Biochemist: Our starting design is a 122-residue nanobody against a bacterial cupin type-1 domain-containing protein.

The target sequence is: MSVKHAEDVEKKDVAAGKDTTIQVLISAQEGPNFALRKFSMLPGGGMPRHTNAVEHEQYVLRGRARVGIGGEDHEVRAGDALFIPEGAIHYYENIGEEPFEFLCIVPNKPDEIKVVEEGC

The starting nanobody is: QVQLQESGGGLVQPGGSLRLSCAASGFNFRTYIMSWVRQAPGEGREWVSAILVAKGWTYYADSVKGRFTIARDNVKNTLYLLMDSLKSDDTAVYYCARQNGLIAEVDDVSIWGQGTQVTVSS

Backbone model:
Amino acid sequence: MSVKHAEDVEKKDVAAGKDTTIQVLISAQEGPNFALRKFSMLPGGGMPRHTNAVEHEQYVLRGRARVGIGGEDHEVRAGDALFIPEGAIHYYENIGEEPFEFLCIVPNKPDEIKVVEEGC
Amino acid sequence: QVQLQESGGGLVQPGGSLRLSCAASGFNFRTYIMSWVRQAPGEGREWVSAILVAKGWTYYADSVKGRFTIARDNVKNTLYLLMDSLKSDDTAVYYCARQNGLIAEVDDVSIWGQGTQVTVSS
């Protein structure tokens, strides 16, 4: 079992994003069924349209962003909850002037990210 | 069949340059994060560089910034690593890798190449 403060968890650059970091707050080694992660995206940053092999449950902590899920665009803010079905195309774009931060829960299943190209 | 095949390794003098290639086949190269990972003698594997192939966004370990350049050719499905200003510390087997997840890291590789030896003699 564990209790950690986010400030003590390493931020890693998200290679599938721009000006985006991730912190793995609760890892697969600690929690057998789910991982808890915190994302931070600087203004103008985010992630391009992509798919994952796992579903995502997300909760916005701070900031504002445009988020696409399954072809529908949403503006989200602190307090909003997001569900991204497995395989759904999604993207994030920080449209605010402060960091966009959210928690993300994923099942501890094999995942695979694929970035969607225009024209494919 | 999914395959990654590296080439271009060899013996080079300190300060020299070398270009590695990685031919990818059997999958849609353009949708993945691809990376280079190296393993020096007696050491664990060390992540070197990554590219988000669709966007051309590149990432480098601090140990190689300014000296190495990762690139790709989406027509030939080929990943490259241009290594300049080589040092003895760069001696290693260099692997081409396809990443699974959001972060380019050794522990999240779905497919490894066989590796190509780079030796920088002092």
């Amino acid at each position: 079992m564990s209790v950690k403060h986010a400030e003590d968890v390493e931020k890693k650059d998200v290679a599938a994003g721009k000006d985006t970091t991730i912190q793995v707050l609760i890892s697969a080694q600690e929690g057998p069924n789910f991982a808890l992660r915190k994302f931070s995206m600087l203004p103008g940053g985010g992630m391009p349209r992509h798919t994952n092999a796992v579903e995502h449950e997300q909760y916005v902590l701070r900031g504002r962003a445009r988020v696409g899920i399954g072809g529908e665009d949403h503006e989200v803010r602190a307090g909003d909850a997001l569900f991204i079905p497995e395989g759904a195309i999604h993207y994030y774009e920080n449209i605010g002037e402060e960091p966009f931060e959210f928690l993300c829960i994923v099942p501890n299943k094999p995942d695979e990210i694929k970035v969607v190209e225009e024209g494919c | 069949q999914v395959q990654l095949q590296e080439s271009g390794g060899g013996l080079v003098q300190p300060g020299g340059s070398l270009r590695l290639s990685c031919a990818a086949s059997g999958f849609n190269f353009r949708t993945y994060i691809m990376s280079w990972v190296r393993q020096a003698p007696g050491e664990g594997r060390e992540w070197v560089s990554a590219i988000l192939v669709a966007k051309g966004w590149t990432y480098y370990a601090d140990s190689v910034k300014g000296r190495f350049t990762i690139a790709r050719d989406n027509v030939k499905n080929t990943l490259y690593l241009l290594m300049d200003s080589l040092k003895s510390d760069d001696t290693a087997v260099y692997y081409c890798a396809r990443q699974n997840g959001l972060i380019a890291e050794v522990d999240d590789v779905s497919i490894w190449g066989q590796g190509t030896q780079v030796t920088v003699s002092s």

How does it sit on the target?

Structural biologist: Every structure and binding outcome here is a computational prediction, not a measurement. Numbering runs sequentially along each chain, without an antibody scheme.

The nanobody mainly grips two target loops. Around the first, its I33, L52, W57 and Y59 cover target A15 to K18. Along the second, its T31 and N100 form backbone hydrogen bonds with target V115 and I113, while its R30 and R98 make salt bridges with target E117 and E112. L102 in CDR3 reaches both loops.

Biochemist: Does the nanobody bind better with Y32H?

Structural biologist: No, predicted binding is about the same, so the start remains the incumbent, our best design so far. In CDR1, Y32 hydrogen-bonds to target E112 and lies against E112 and K114. Histidine keeps only the K114 contact, suggesting that the hydrogen bond is dispensable.

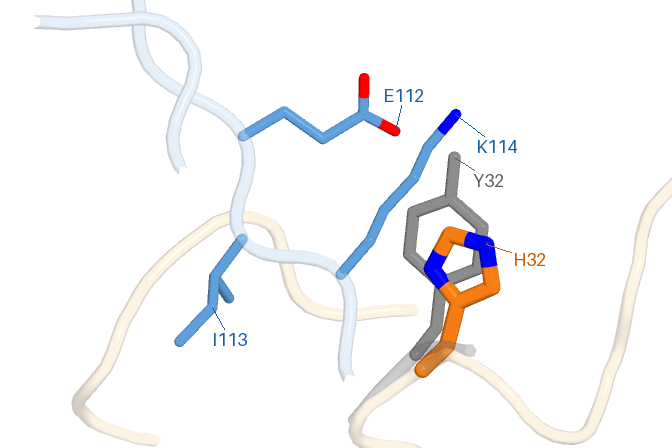
Y32H beside target E112, I113 and K114, with the old side chain gray, the new one orange and target residues blue. Dashes in these pictures mark polar contacts in a single prediction; the text goes by what most predictions agree on, which may be fewer bonds.

Biochemist: Does T31V with K55S compromise recognition?

Structural biologist: Yes, severely, in the prediction. T31 pairs with the backbone of target V115, and K55 in CDR2 rests on target P48. The variant cannot be placed reliably, so its contacts are unknown, and this step doesn't separate the two mutations.

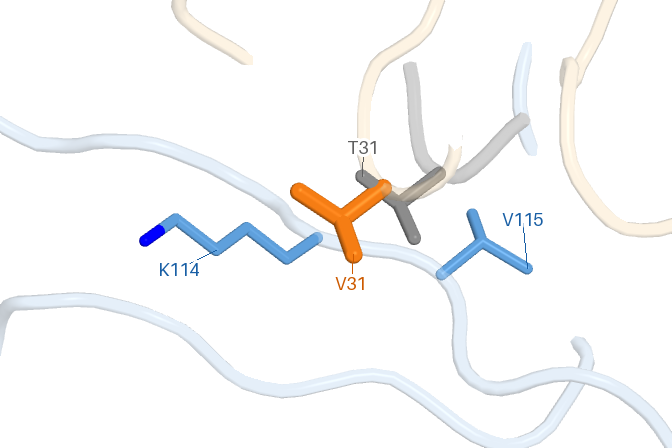
T31V beside target K114 and V115.

Biochemist: What do Y32K and I33F together do to binding?

Structural biologist: Predicted binding becomes far weaker. These CDR1 neighbors originally touch different target loops, Y32 at E112 and K114, and I33 at A15 and A16. Lysine removes an aromatic face and phenylalanine adds bulk, but no dependable pose shows which matters.

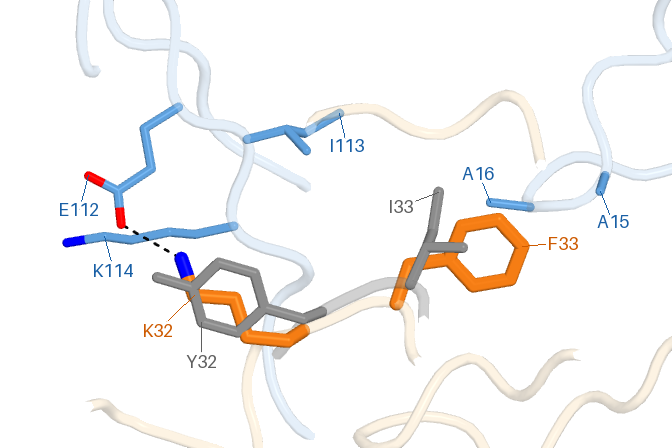
Y32K and I33F with target A15, A16 and E112 to K114.

Biochemist: Would K55G bind better or worse than the incumbent?

Structural biologist: Far worse, by prediction, with no settled pose. Glycine removes the side chain that lies against target P48 and makes the backbone more flexible. Either lost packing or a looser CDR2 could be responsible.

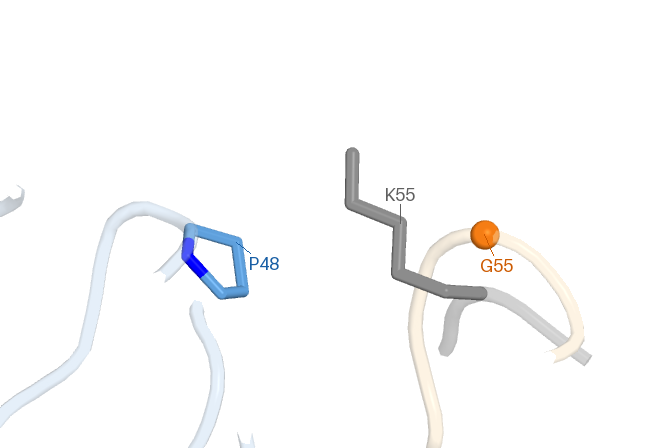
K55G overlaid on the incumbent's pose, near target P48.

Biochemist: Is binding better with Y32F and W57L?

Structural biologist: No, it is predicted to be far worse, and the placement is uncertain. Phenylalanine lacks the hydroxyl that Y32 offers target E112, while leucine is much smaller than W57, which spans target G17, K18 and P48. The tolerance of Y32H makes me suspect W57L, though it isn't tested alone.

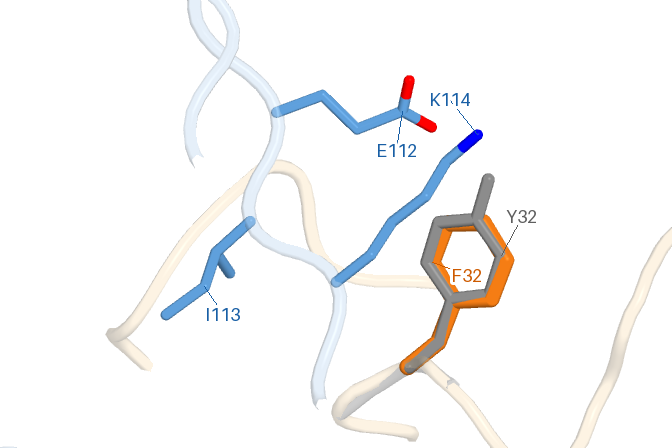
Y32F overlaid on the incumbent's pose, near target E112, I113 and K114.

Biochemist: Does A104L compromise recognition?

Structural biologist: No, modelled recognition is essentially unaffected. A104 in CDR3 only grazes target A15. Leucine packs against it, but binder K55 loses its contact with target P48, so gain and loss may cancel. The mutation isn't kept.

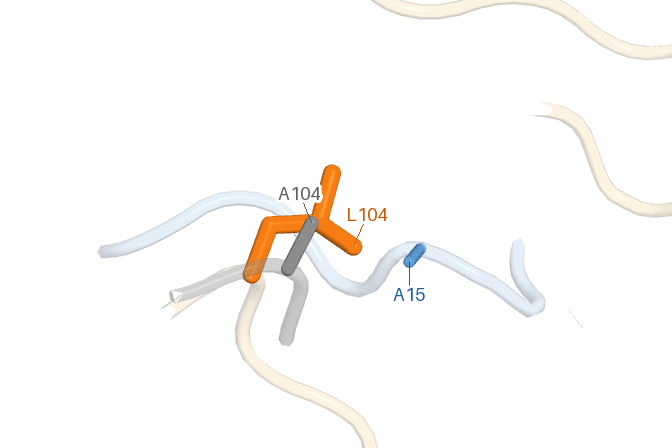
A104L beside target A15.

Biochemist: What is the consequence of T31V with W57Y?

Structural biologist: Computed binding becomes much weaker, without a trustworthy pose. Valine replaces the hydroxyl of T31 with a methyl near target V115, and tyrosine offers a smaller ring system to target G17, K18 and P48. Both pairs containing T31V fare badly, but each also alters a CDR2 contact.

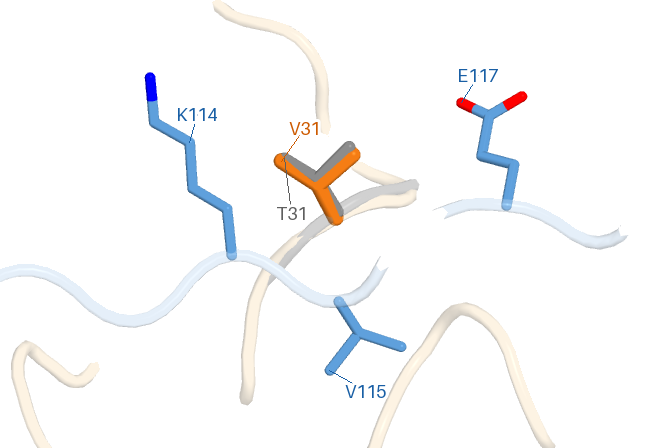
T31V with target K114, V115 and E117.

Biochemist: Would T31K with A104Y bind better or worse than the incumbent?

Structural biologist: The prediction is far worse. Both enlarge small residues, one beside target V115 and the other beside target A15. Crowding is plausible, although position 104 accepts leucine, and the new contacts are too uncertain to say.

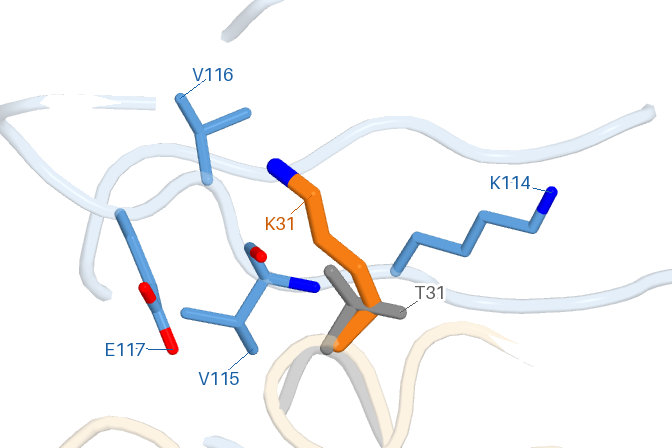
T31K overlaid on the incumbent's pose, along target K114 to E117.

Biochemist: Does the nanobody bind better with R30Y and L102F?

Structural biologist: No, it is expected to bind worse. Tyrosine cannot reproduce the salt bridge from R30 to target E117. Phenylalanine stays hydrophobic but may fit poorly where L102 nestles against target V14, F39 and I113. Without a reliable pose, both explanations remain open.

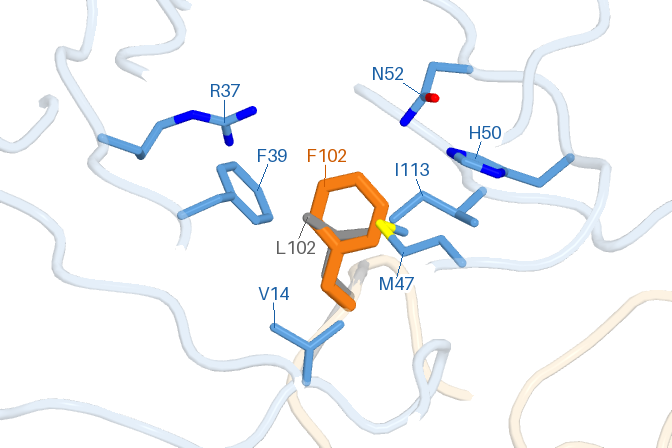
L102F among target residues including V14, F39, M47 and I113.

Biochemist: Do A54N and G101Y compromise recognition?

Structural biologist: Yes, predicted recognition suffers greatly, and no clear arrangement emerges. Binder A54 originally touches target V115, and G101 just brushes target I113. A polar amide beside valine, or a large ring replacing glycine, could each be unwelcome.

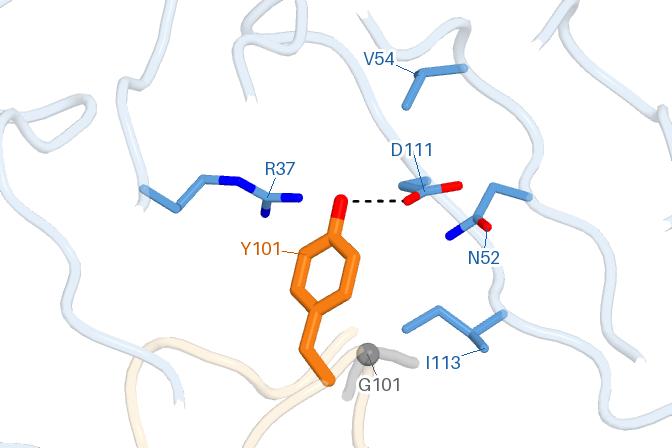
G101Y among target residues including R37, D111 and I113.

Biochemist: What does Y59W do to binding?

Structural biologist: Binding becomes weaker in the model. Y59 in CDR2 rests on target A15 and hydrogen-bonds to the backbone of A15 and G17. Tryptophan lies against target D13 and A15 without those bonds. Its larger ring may suit this loop less well, though the contacts alone don't establish the cause.

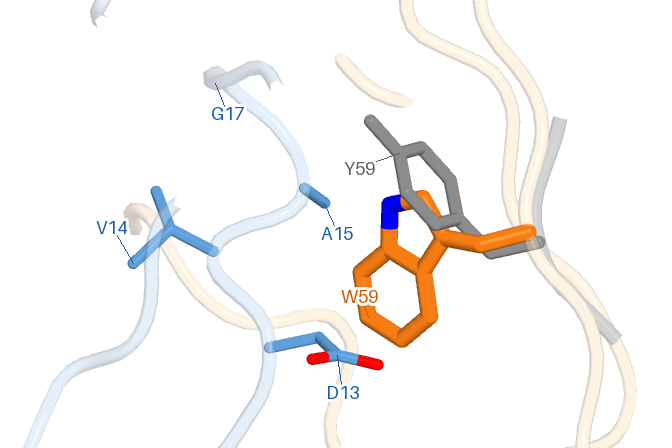
Y59W beside target D13, V14, A15 and G17.

Biochemist: Would W57Q with Y59E bind better or worse than the incumbent?

Structural biologist: Far worse, as computed. Two aromatic residues covering target A15, G17, K18 and P48 become flexible and polar. Losing that broad packing surface is a likely cause, but the variant's placement is unresolved.

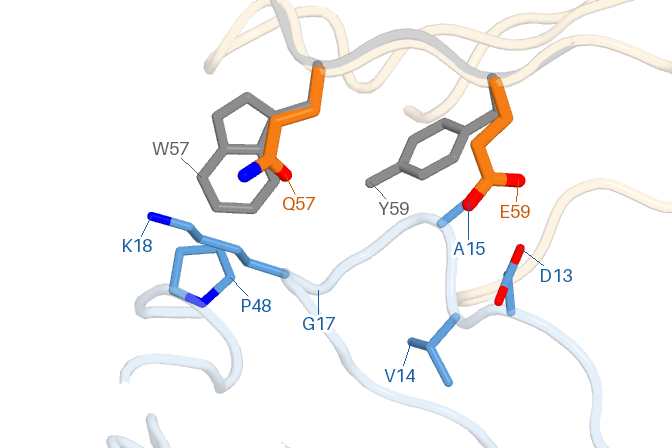
W57Q and Y59E overlaid on the incumbent's pose, near target D13, A15, G17, K18 and P48.

Biochemist: Is binding better with I33F and L52G?

Structural biologist: No, predicted binding is far worse, with no credible pose. Both original residues touch target A16, with I33 also reaching target A15 and L52 reaching target V115. Adding bulk at one and removing it at the other may spoil their shared fit.

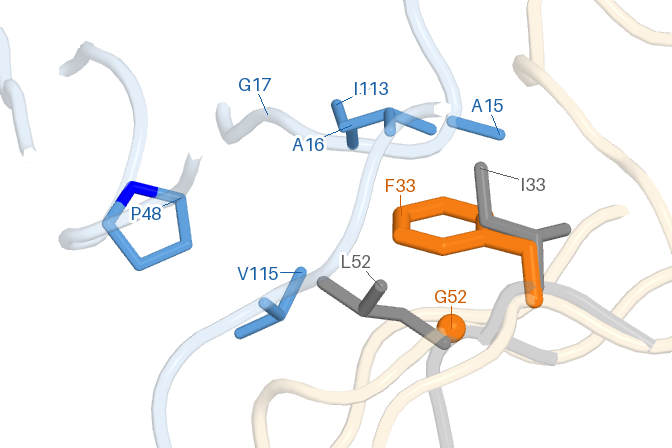
I33F and L52G overlaid on the incumbent's pose, near target A15, A16 and V115.

Biochemist: Does I33W alone compromise recognition?

Structural biologist: Yes, modelled recognition is badly compromised. The new contacts are uncertain, but I infer that the space isoleucine fills against target A15 and A16 is too tight for a large ring. That also fits both pairs containing I33F.

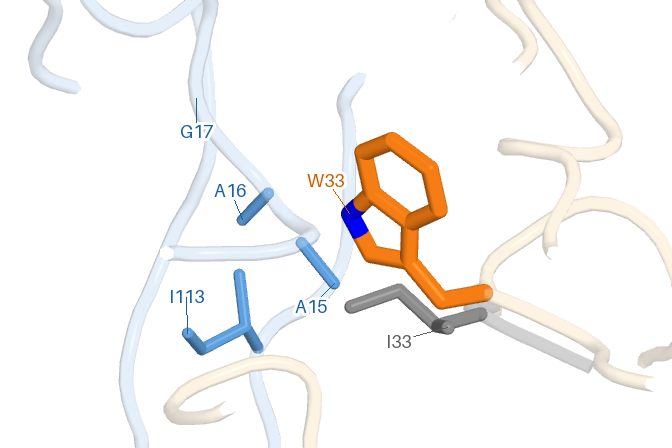
I33W with target A15, A16, G17 and I113.

Biochemist: What follows from N100K together with L102I?

Structural biologist: Predicted binding becomes stronger, and this variant is the new incumbent. K100 keeps the backbone hydrogen bond to target I113. I102 retains the packing against target V14, F39 and I113 and the backbone bonds to A15 and A16, and now also packs against A16. Isoleucine's branching may fit more snugly, and lysine may suit the acidic target loop nearby, but neither can take sole credit.

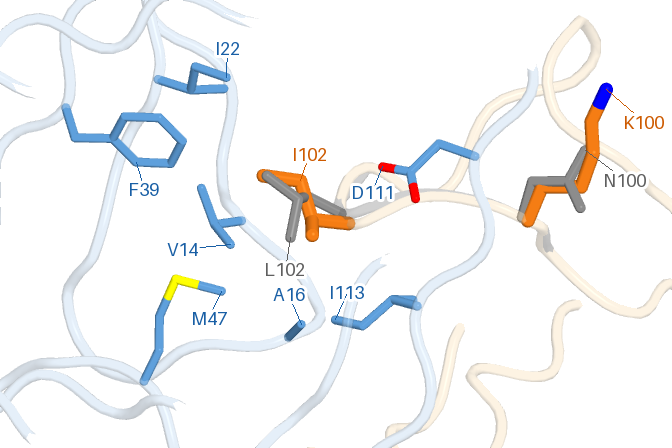
N100K and L102I with target V14, A16, F39, D111 and I113.

Biochemist: Would adding Y59F and R98K give better or worse binding than this incumbent?

Structural biologist: Better, in the prediction, so both carry forward. F59 gives up the hydrogen bonds to target A15 and G17 but still lies against A15, and K98 preserves the salt bridge to target E112. These contacts don't explain the gain, and the mutations aren't separated. They do suggest that lost hydrogen bonds may not be the whole story for Y59W.

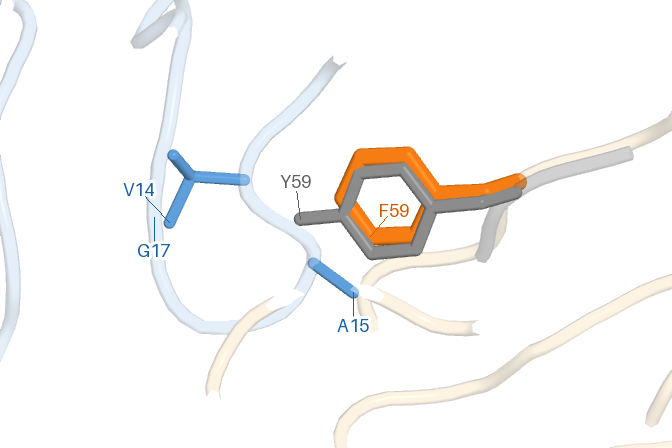
Y59F beside target V14, A15 and G17.

Biochemist: Does that design bind better with K98N and G101F?

Structural biologist: No, it is predicted to bind far worse and has no dependable pose, so neither is kept. Asparagine removes the charge facing target E112, and phenylalanine adds bulk near target I113. Both variants with a ring at binder position 101 fare badly, though each carries another mutation.

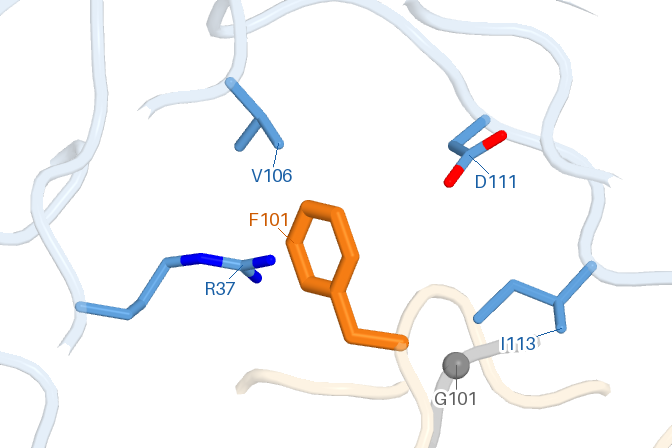
G101F with target R37, V106, D111 and I113.

Biochemist: Does T31S compromise recognition?

Structural biologist: No, predicted recognition improves, and serine joins the incumbent. Like T31 in the preceding incumbent, it touches target K114 and pairs with the V115 backbone, but it adds a side-chain hydrogen bond to that backbone. Its packing against target E117 disappears, as do binder N28's hydrogen bond to E117 and binder L52's contact with V115. The smaller side chain may position its hydroxyl well enough to outweigh those losses.

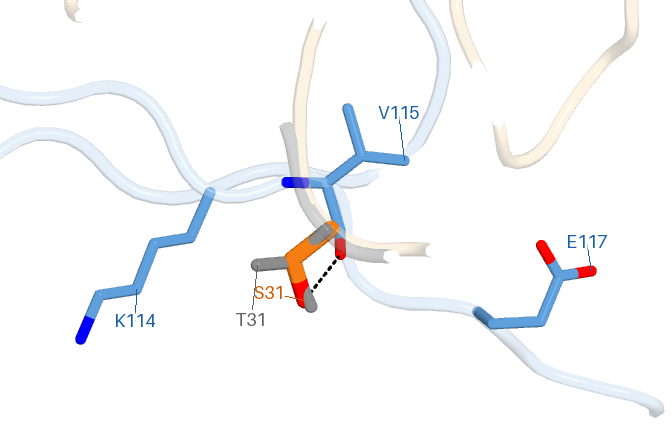
T31S beside target K114, V115 and E117.

Biochemist: Which design ranks highest overall?

Structural biologist: The one carrying T31S, Y59F, R98K, N100K and L102I. It is predicted to bind far better than the start, with a confidently modelled interface.

Its sequence is: QVQLQESGGGLVQPGGSLRLSCAASGFNFRSYIMSWVRQAPGEGREWVSAILVAKGWTFYADSVKGRFTIARDNVKNTLYLLMDSLKSDDTAVYYCAKQKGIIAEVDDVSIWGQGTQVTVSS

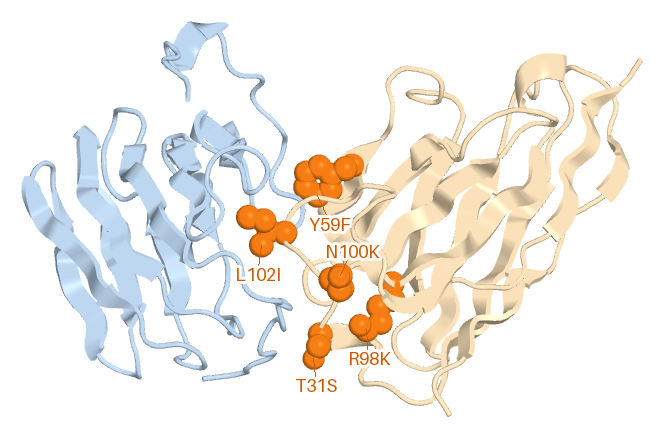
The whole final complex, with the target pale blue, the nanobody pale orange and side chains that differ from the start as orange spheres.

Biochemist: So what does this target want from a binder?

Structural biologist: The predictions favor a close fit to both loops, held by backbone hydrogen bonds from binder positions 31, 100 and 102. Small, polar serine suits 31. A branched hydrophobic residue suits 102, facing target V14, A16, F39 and I113, with I102 and K100 the preferred pair. Around target A15 to K18 and P48, the favored binder keeps aliphatic I33 and L52, the long K55 side chain, and aromatic W57 and F59. Its I103 lies against target K12 and I22, and its R30, K98 and E105 meet opposite charges at target E117, E112 and K12.

The clearest things to avoid are tryptophan at binder position 33 or 59 and glycine at 55. Less certainly, because the mutations come in pairs, the predictions also disfavor rings at 101, smaller residues at 52 or 57, and loss of positive charge at 30 or 98.